The patch of YbeY that this nanobody covers is a mix of greasy and charged surface: aromatic side chains from helix and strand, ringed by lysines, arginines and polar loop residues. YbeY is an endoribonuclease, here from the Terrabacteria group, and the binder is a single-domain antibody (VHH). Its swaps are tried one after another, each on the best design so far, and a variant is carried forward only if it ranks higher. The complexes are models, and every verdict on whether a change helps, hurts or leaves binding alone is also computed, not measured at the bench.

Target, YbeY: MKQMENSFVEINRKFLNIIKPQIIKNCAMASLDIGSKSKCKETISISVITKSKMVELNKQFLQENHPTDVLAFPYSENWFFGRPVKNTKRDGEQKNHLGDIFLCFPIVEEQSKTLNTGLNLEINIMVAHGTLHLLGYDHETSDDQKEMIEKTVEIIKHLKLDHIKAKLSLEKRNE
Starting nanobody: DVQLQASGGGSVQAGGSLRLSCVASQNLSLLKSLGWYRQVPGSQRERVALILRNFILYAGSVEGRFTISRDNAKNSIYLQMNNLKPEDSAVYYCRAAGRRSYWGQGTQVTVSS

Predicted complex (target, then binder):
Amino acid sequence: MKQMENSFVEINRKFLNIIKPQIIKNCAMASLDIGSKSKCKETISISVITKSKMVELNKQFLQENHPTDVLAFPYSENWFFGRPVKNTKRDGEQKNHLGDIFLCFPIVEEQSKTLNTGLNLEINIMVAHGTLHLLGYDHETSDDQKEMIEKTVEIIKHLKLDHIKAKLSLEKRNE
Amino acid sequence: DVQLQASGGGSVQAGGSLRLSCVASQNLSLLKSLGWYRQVPGSQRERVALILRNFILYAGSVEGRFTISRDNAKNSIYLQMNNLKPEDSAVYYCRAAGRRSYWGQGTQVTVSS
């Protein structure tokens, strides 16, 4: 089964020599598989964009005039911590769209240096974070935050990345 | 369910233009994400253009040459393709997404050098 069919990745031309689309696709696939507590056939899209595009997006949707590292737009309100909340009819080959994720590369790059995670790890953390949000995870309580951190670390470990560094960094940034 | 019918493909010389149309069976204004994708045989489908409300994003390979638009009154999505190149040859698919994702059947674009 080609799991790559569950994600659509577009990277701004400025960053194509720095970020391989396959890295993002692999992380999205792992996040859907690990974050979902039932088989997830939904699609997601991930766009790596510039600061100016993120500012435009924030202004239009959140009425904020500054960029952020990642923004996720869920199109299904029926997910709760990896489980669909309501029965949604699907035909066998039609896939529902879970949502869209936008990554602001310059901010993620700056963040990777400030947090000492390195670019590759930070990108994977951001993709996992965005995908888990589309699956209904949040961090409104300390228990919810812990669950989201644990799922993110599990994804990072599955991808054979430095999950110990990821755990320490995630716990510190959420204090 | 939403049905999407794509049209407007064809053969054109390099440097030429084509306009693709995609007509939806239901009200497009209720769908949050509209886009055009393309696929050559043996490759994964790639996104060419996206509309998210009023936010528009293009693939770098087509930016400045292609324009996505919609006409909610006609339940239609368009892709104006100018200055076409042989590497633009592909089957083009429209997509509309909200809670569910819907695809058109595709329309072939062939650009000869």

Numbering simply counts along each chain, so it won't match standard antibody schemes. In the starting model, the binder's CDR2 carries much of the greasy contact: its L52, F55 and L57 lie against target residues including I49, F61 and F102. The binder's framework residues Y37 and W103 cover the target's F8, while its CDR3 runs along the target loop from Q94 to H97.

What is the effect of R95Y + S101T on the affinity of the binder for the target? Both positions are in CDR3. R95 hydrogen-bonds to the target's T43 and H97 and rests against H97, while S101 only grazes the loop from Q94 to H97. No discernible effect is predicted, so the running best stays as it is. Y95 keeps just a loose contact with H97, but T101 now hydrogen-bonds to K95 and leans on H97. Perhaps the gain at one position offsets the loss at the other.

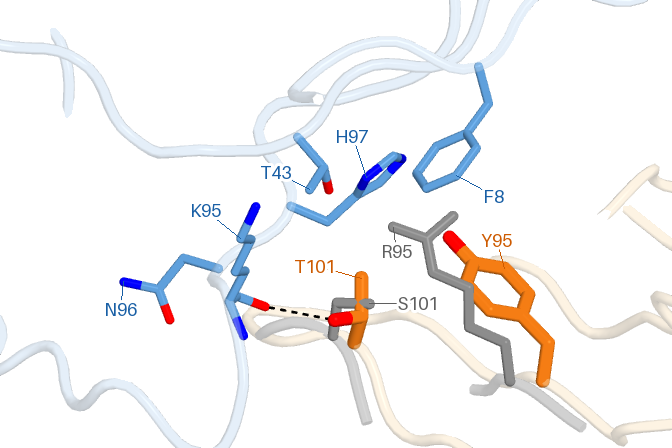
R95Y and S101T beside target residues T43, K95, N96 and H97, with old side chains in gray, new ones in orange and the target in blue. Only one of the repeated predictions is pictured each time, with dashes for its possible hydrogen bonds; a bond that most other predictions lack is treated as absent in the text.

Would the N54D + R99S variant bind the target weaker than the running best, or stronger? N54, in CDR2, uses its backbone to hydrogen-bond to the target's Q60. R99, in CDR3, hovers loosely near Y75, N78, N96 and H97. Stronger, most likely, and the variant becomes the running best. D54 keeps the same backbone bond, and S99 sits loosely near Y75 and S76. These contacts don't explain the gain, and the two swaps can't be told apart.

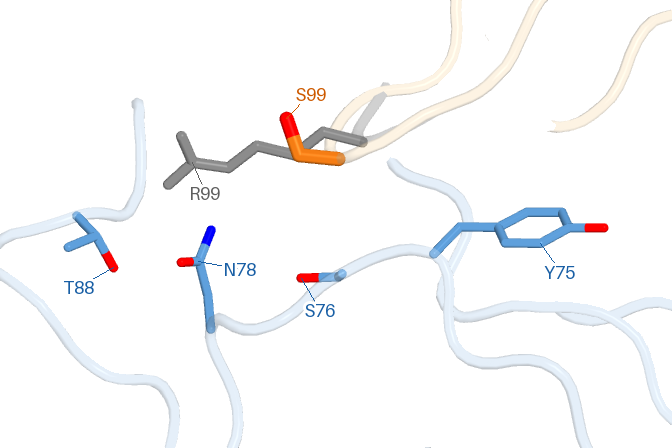
R99S near target residues Y75, S76 and N78.

Should we worry that S33L + L50Q might wreck binding? The binder's S33 (CDR1) sits against the target's Y75, and its L50 (CDR2) against F102. Yes: binding is predicted to worsen by a large margin, and the swaps are dropped. The model offers no trustworthy placement for the variant, so there are no new contacts to read. One plausible factor is that glutamine brings a polar group to a spot where leucine met an aromatic ring.

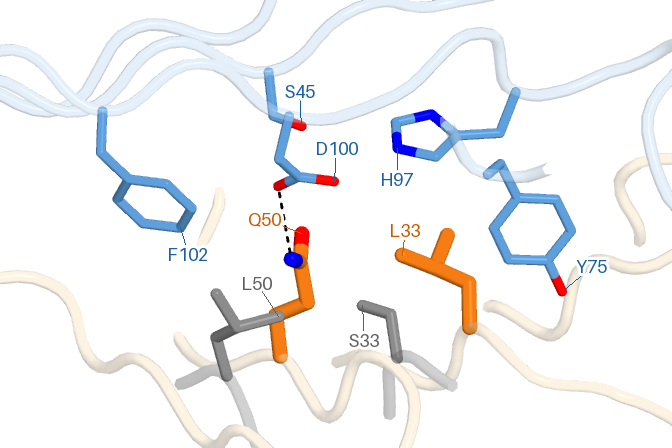
S33L and L50Q with target residues Y75, D100 and F102.

How does I56Y + G98F change binding? I56, in CDR2, reaches the target's K53 through a backbone hydrogen bond, and G98, in CDR3, lies loosely beside Y75 and H97. Binding is badly impaired in the prediction, and the running best stands. Again the modelled pose is too uncertain to interpret. Both swaps add a large aromatic ring, and G98 in particular has no side chain at all, so crowding is a reasonable suspicion.

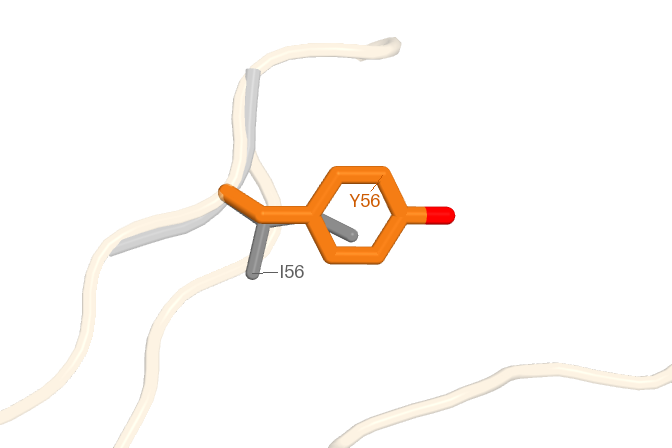
I56Y in CDR2, with no target residue close enough to be drawn.

What does L52F + D54N do to the affinity of the binder for the target? L52 is the greasy centre of CDR2, touching the target's F61, F73, Y75 and F102. D54 holds Q60 through its backbone, and D54N restores the starting asparagine. Affinity is predicted to drop sharply, so neither swap is kept. No reliable arrangement emerges from the model. Phenylalanine is as greasy as leucine but bulkier, and may not fit among those rings.

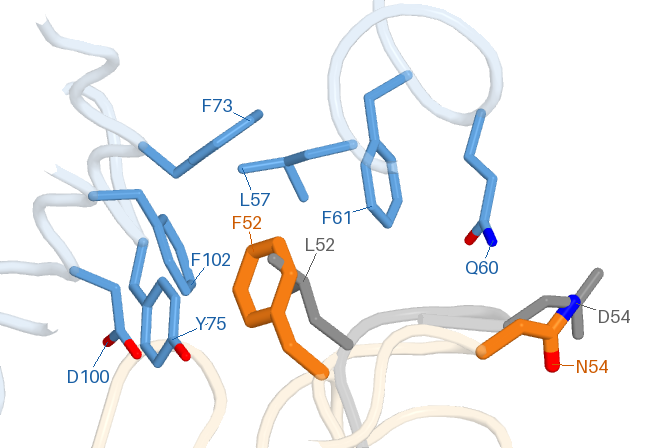
L52F and D54N with target residues Q60, F61, F73, Y75 and F102.

Would L52V + G98R leave the binder weaker than the running best, or stronger? This is the same L52, among the same four target aromatics, now with a smaller replacement. G98 still lies loosely by Y75 and H97. Weaker, most likely, and by a lot; the running best is unchanged. The pose can't be trusted here either. Valine is shorter than leucine and may fill the space less well, though arginine at 98 is just as drastic a change.

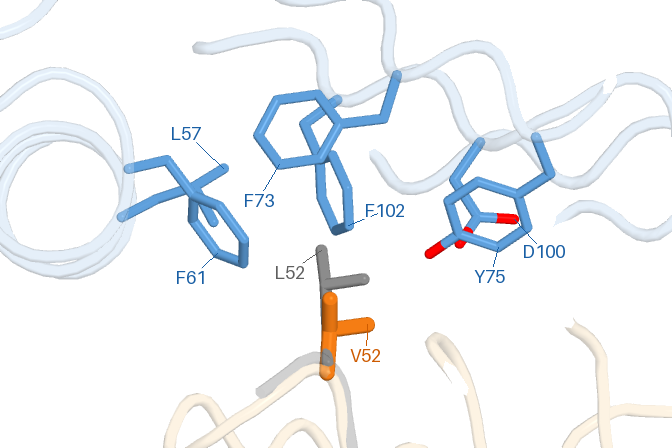
L52V with target residues F61, F73, Y75 and F102.

K32M + R100P removes two positive charges from the binder: is that a worry? K32, in CDR1, lies along the target's Y75. R100, in CDR3, rests against N96 and R90, with its positive charge close to R90's own. No: the pair is predicted to enhance binding greatly, and it becomes the running best. M32 still covers Y75, while P100 touches R90 and N96 only lightly. Elsewhere, the binder's L57 now reaches the target's F102 and its G98 gains a backbone bond with H97, although L52 loses F73 and Y75. Relief of the repulsion at R90 is a likely contributor, but the swaps came together.

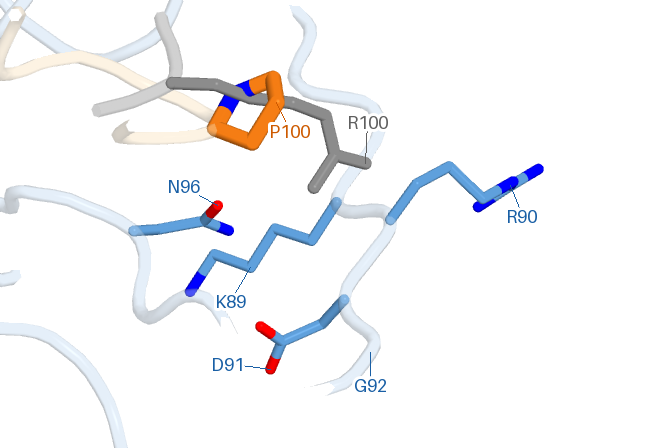
R100P beside target residues R90 and N96.

What happens to binding with S33R + L57I? S33 touches the target's Y75 and hydrogen-bonds to D100. The binder's L57, in CDR2, is pressed against I49, K53 and F102. Binding is severely impaired in the prediction, and both swaps are discarded. With no dependable pose, the new contacts are unknown. Arginine could in principle attract D100's negative charge, but it is far larger than serine, and the space may not allow it.

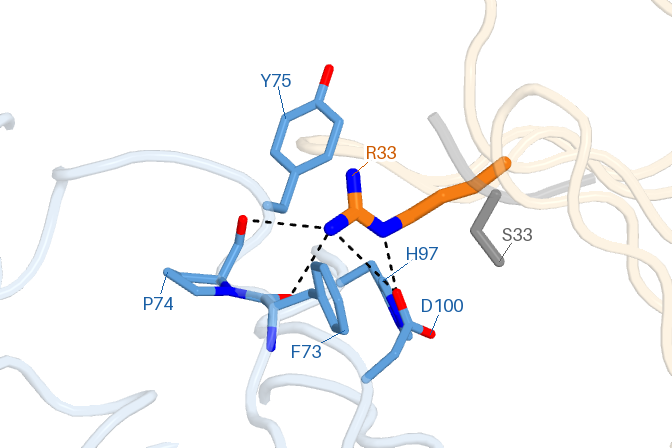
S33R near target residues Y75, H97 and D100.

How does F55M + Y102E affect the affinity of the binder for the target? F55, in CDR2, covers K53, E56, L57 and F102 of the target, and its backbone bonds to Q60. Y102, at the end of CDR3, lies against Q94. Affinity is predicted to fall steeply, and the running best holds. The variant can't be placed with any confidence. Methionine is greasy but lacks the flat aromatic ring that spans those target residues, which may be part of the cost.

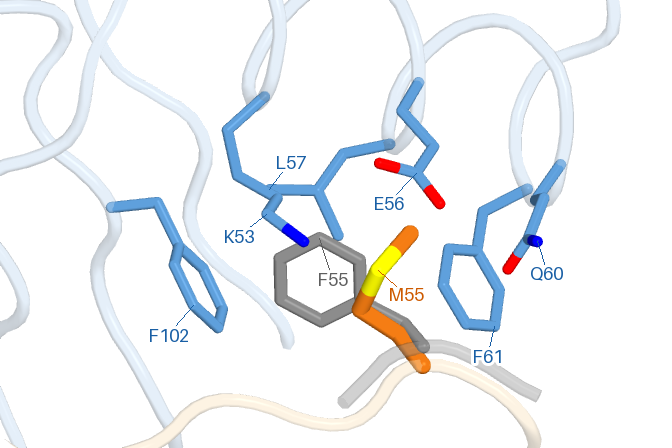
F55M over target residues K53, E56, L57 and F102.

Is the L50V + D54N variant likely to be a weaker binder than the running best, or a stronger one? L50 sits against the target's F102, and D54 makes its backbone bond to Q60. Weaker, most likely, and far so; nothing is carried forward. V50 has no lasting contact with the target, and N54 merely brushes Q60. Valine's shorter side chain may fall short of F102, but the share of the loss due to each swap is unknown.

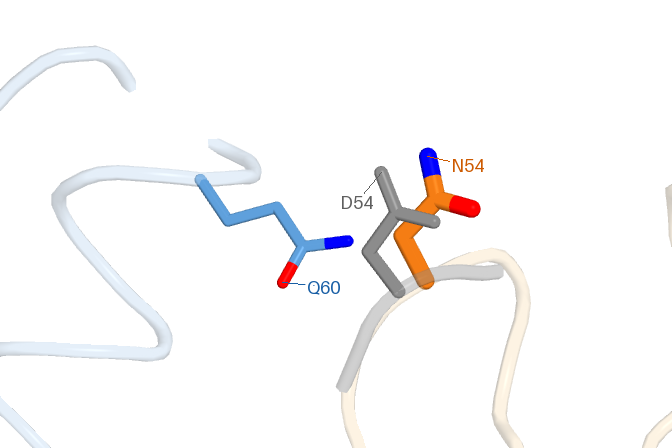
D54N beside target residue Q60.

Could something as mild as L52I, joined by S99L, spoil binding? L52 now touches the target's F61 and F102, and S99 rests on N96. Yes, binding is predicted to worsen greatly, and the running best remains. I52 keeps F61 but trades F102 for D100, while L99 covers Y75 and N96. Isoleucine matches leucine in size but not in shape, and a greasy side chain gains little from exchanging an aromatic neighbour for a charged one.

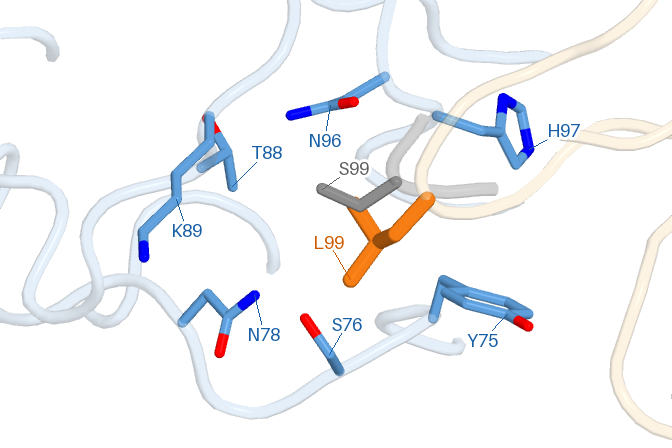
S99L with target residues Y75, N96 and H97.

What is the binding outcome of P100S + S101D? P100 lightly touches the target's R90 and N96. S101 is better connected, hydrogen-bonded to K95 and H97 and resting on N96. Improved binding is predicted, and the variant becomes the running best. S100 stays loosely placed, near K95, N96 and H97. D101 keeps a backbone bond with K95, adds one to Q94, and its side chain hydrogen-bonds to T43, while R95 shifts its own bond from T43 to S45. The charged, polar aspartate probably suits T43 well, though P100S may contribute too.

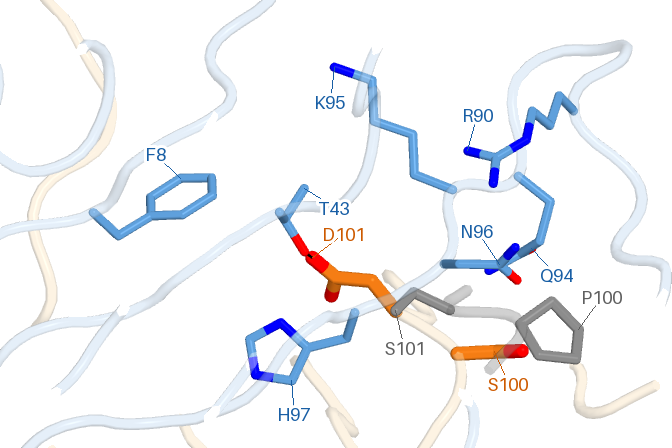
S101D and P100S beside target residues T43, Q94, K95, N96 and H97.

What does R53G + D101S do to affinity? The side chain of R53, in CDR2, hydrogen-bonds to the backbone of the target's Q60 and lies over F61. D101 holds T43, Q94 and K95. A large loss of affinity is predicted, so the running best keeps both residues. G53 only skims Q60 and F61, and S101 has no firm contact left. M32 regains Y75 and L50 regains F102, evidently not enough to compensate. Glycine has no side chain with which to replace arginine's contacts.

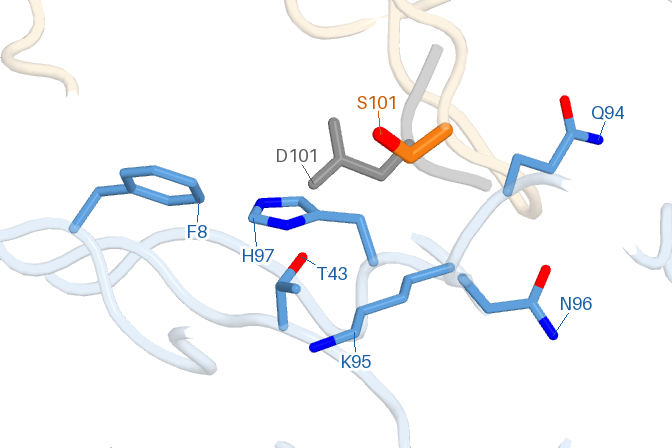
D101S near target residues T43, Q94, K95 and H97.

Does R53E + G98K make the binder weaker than the running best, or stronger? R53 has the same hold on the target's Q60 and F61, and G98 again lies loosely by Y75 and H97. Weaker, most likely, by a wide margin, and the swaps are rejected. E53 still covers F61 but loses the bond to Q60, and D54's backbone bond to Q60 goes as well. K98 stays as loosely placed as the glycine was. Glutamate is shorter than arginine and opposite in charge, so it may be a poor stand-in.

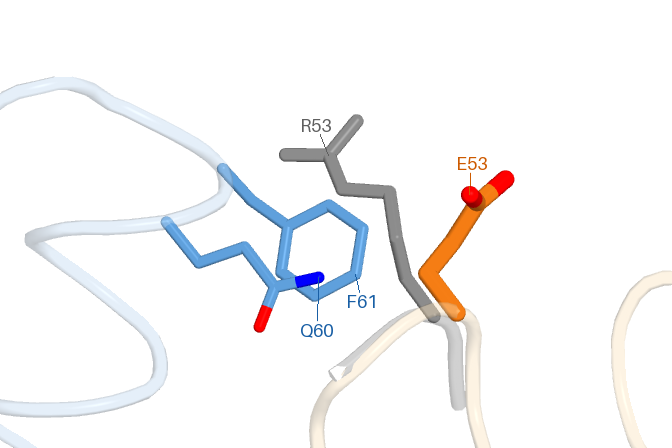
R53E with target residues Q60 and F61.

Might L57R + S100T harm binding? The binder's L57 is buried against the target's I49, K53 and F102, while S100 sits loosely near K95, N96 and H97. Yes, a severe loss is predicted, and the running best is untouched. No believable pose comes with it. Arginine would bring a positive charge towards the target's K53 and into greasy surroundings, a likely problem, though S100T isn't tested separately.

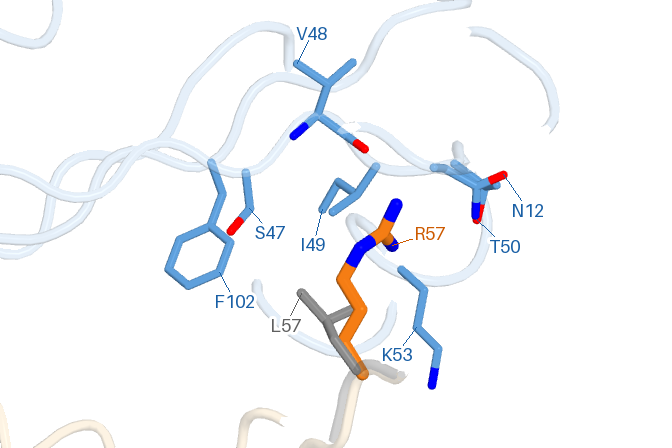
L57R laid onto the earlier design's pose, near target residues I49, K53 and F102.

The overall best is therefore the P100S + S101D variant. Relative to the start it carries K32M, N54D, R99S, R100S and S101D, and it is predicted to bind far better.

Best design: DVQLQASGGGSVQAGGSLRLSCVASQNLSLLMSLGWYRQVPGSQRERVALILRDFILYAGSVEGRFTISRDNAKNSIYLQMNNLKPEDSAVYYCRAAGSSDYWGQGTQVTVSS

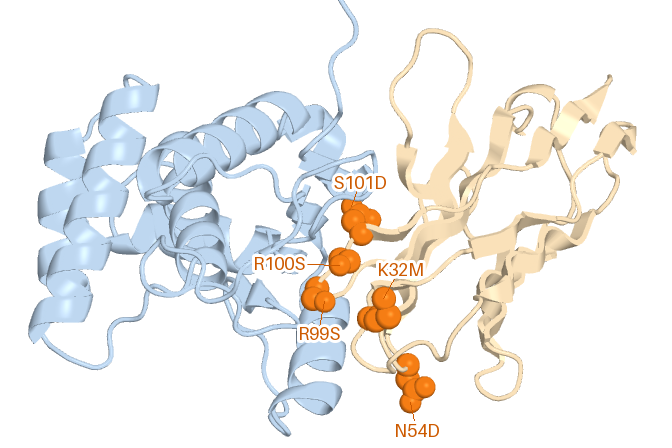
The whole complex, with YbeY in pale blue, the nanobody in pale orange and the side chains that differ from the start as orange spheres.

What does this target want from a binder? Above all, the predictions favor a greasy CDR2 that fits closely. Leucine at 52 suits the target's F61 and F102: phenylalanine, valine and isoleucine all fare far worse, though each came with a second swap. Leucine at 57 and phenylalanine at 55 look similarly valuable, as does leucine at 50, with the same caveat. Beside them, R53 earns its place through the target's Q60 and F61, and neither glycine nor glutamate replaces it. Aspartate at 54 is the safer choice, though its contacts don't show why.

Small residues seem to matter at S33 and G98, where every larger side chain tried accompanies a steep predicted loss. In CDR3, the predictions favor fewer positive charges facing the target's R90, and an aspartate at 101 to engage T43. R95 is less clear, since tyrosine there, paired with S101T, costs nothing noticeable. The things to avoid are bulk in tight spots, polar or charged groups in the greasy CDR2 contacts, and positive charge set against the target's own.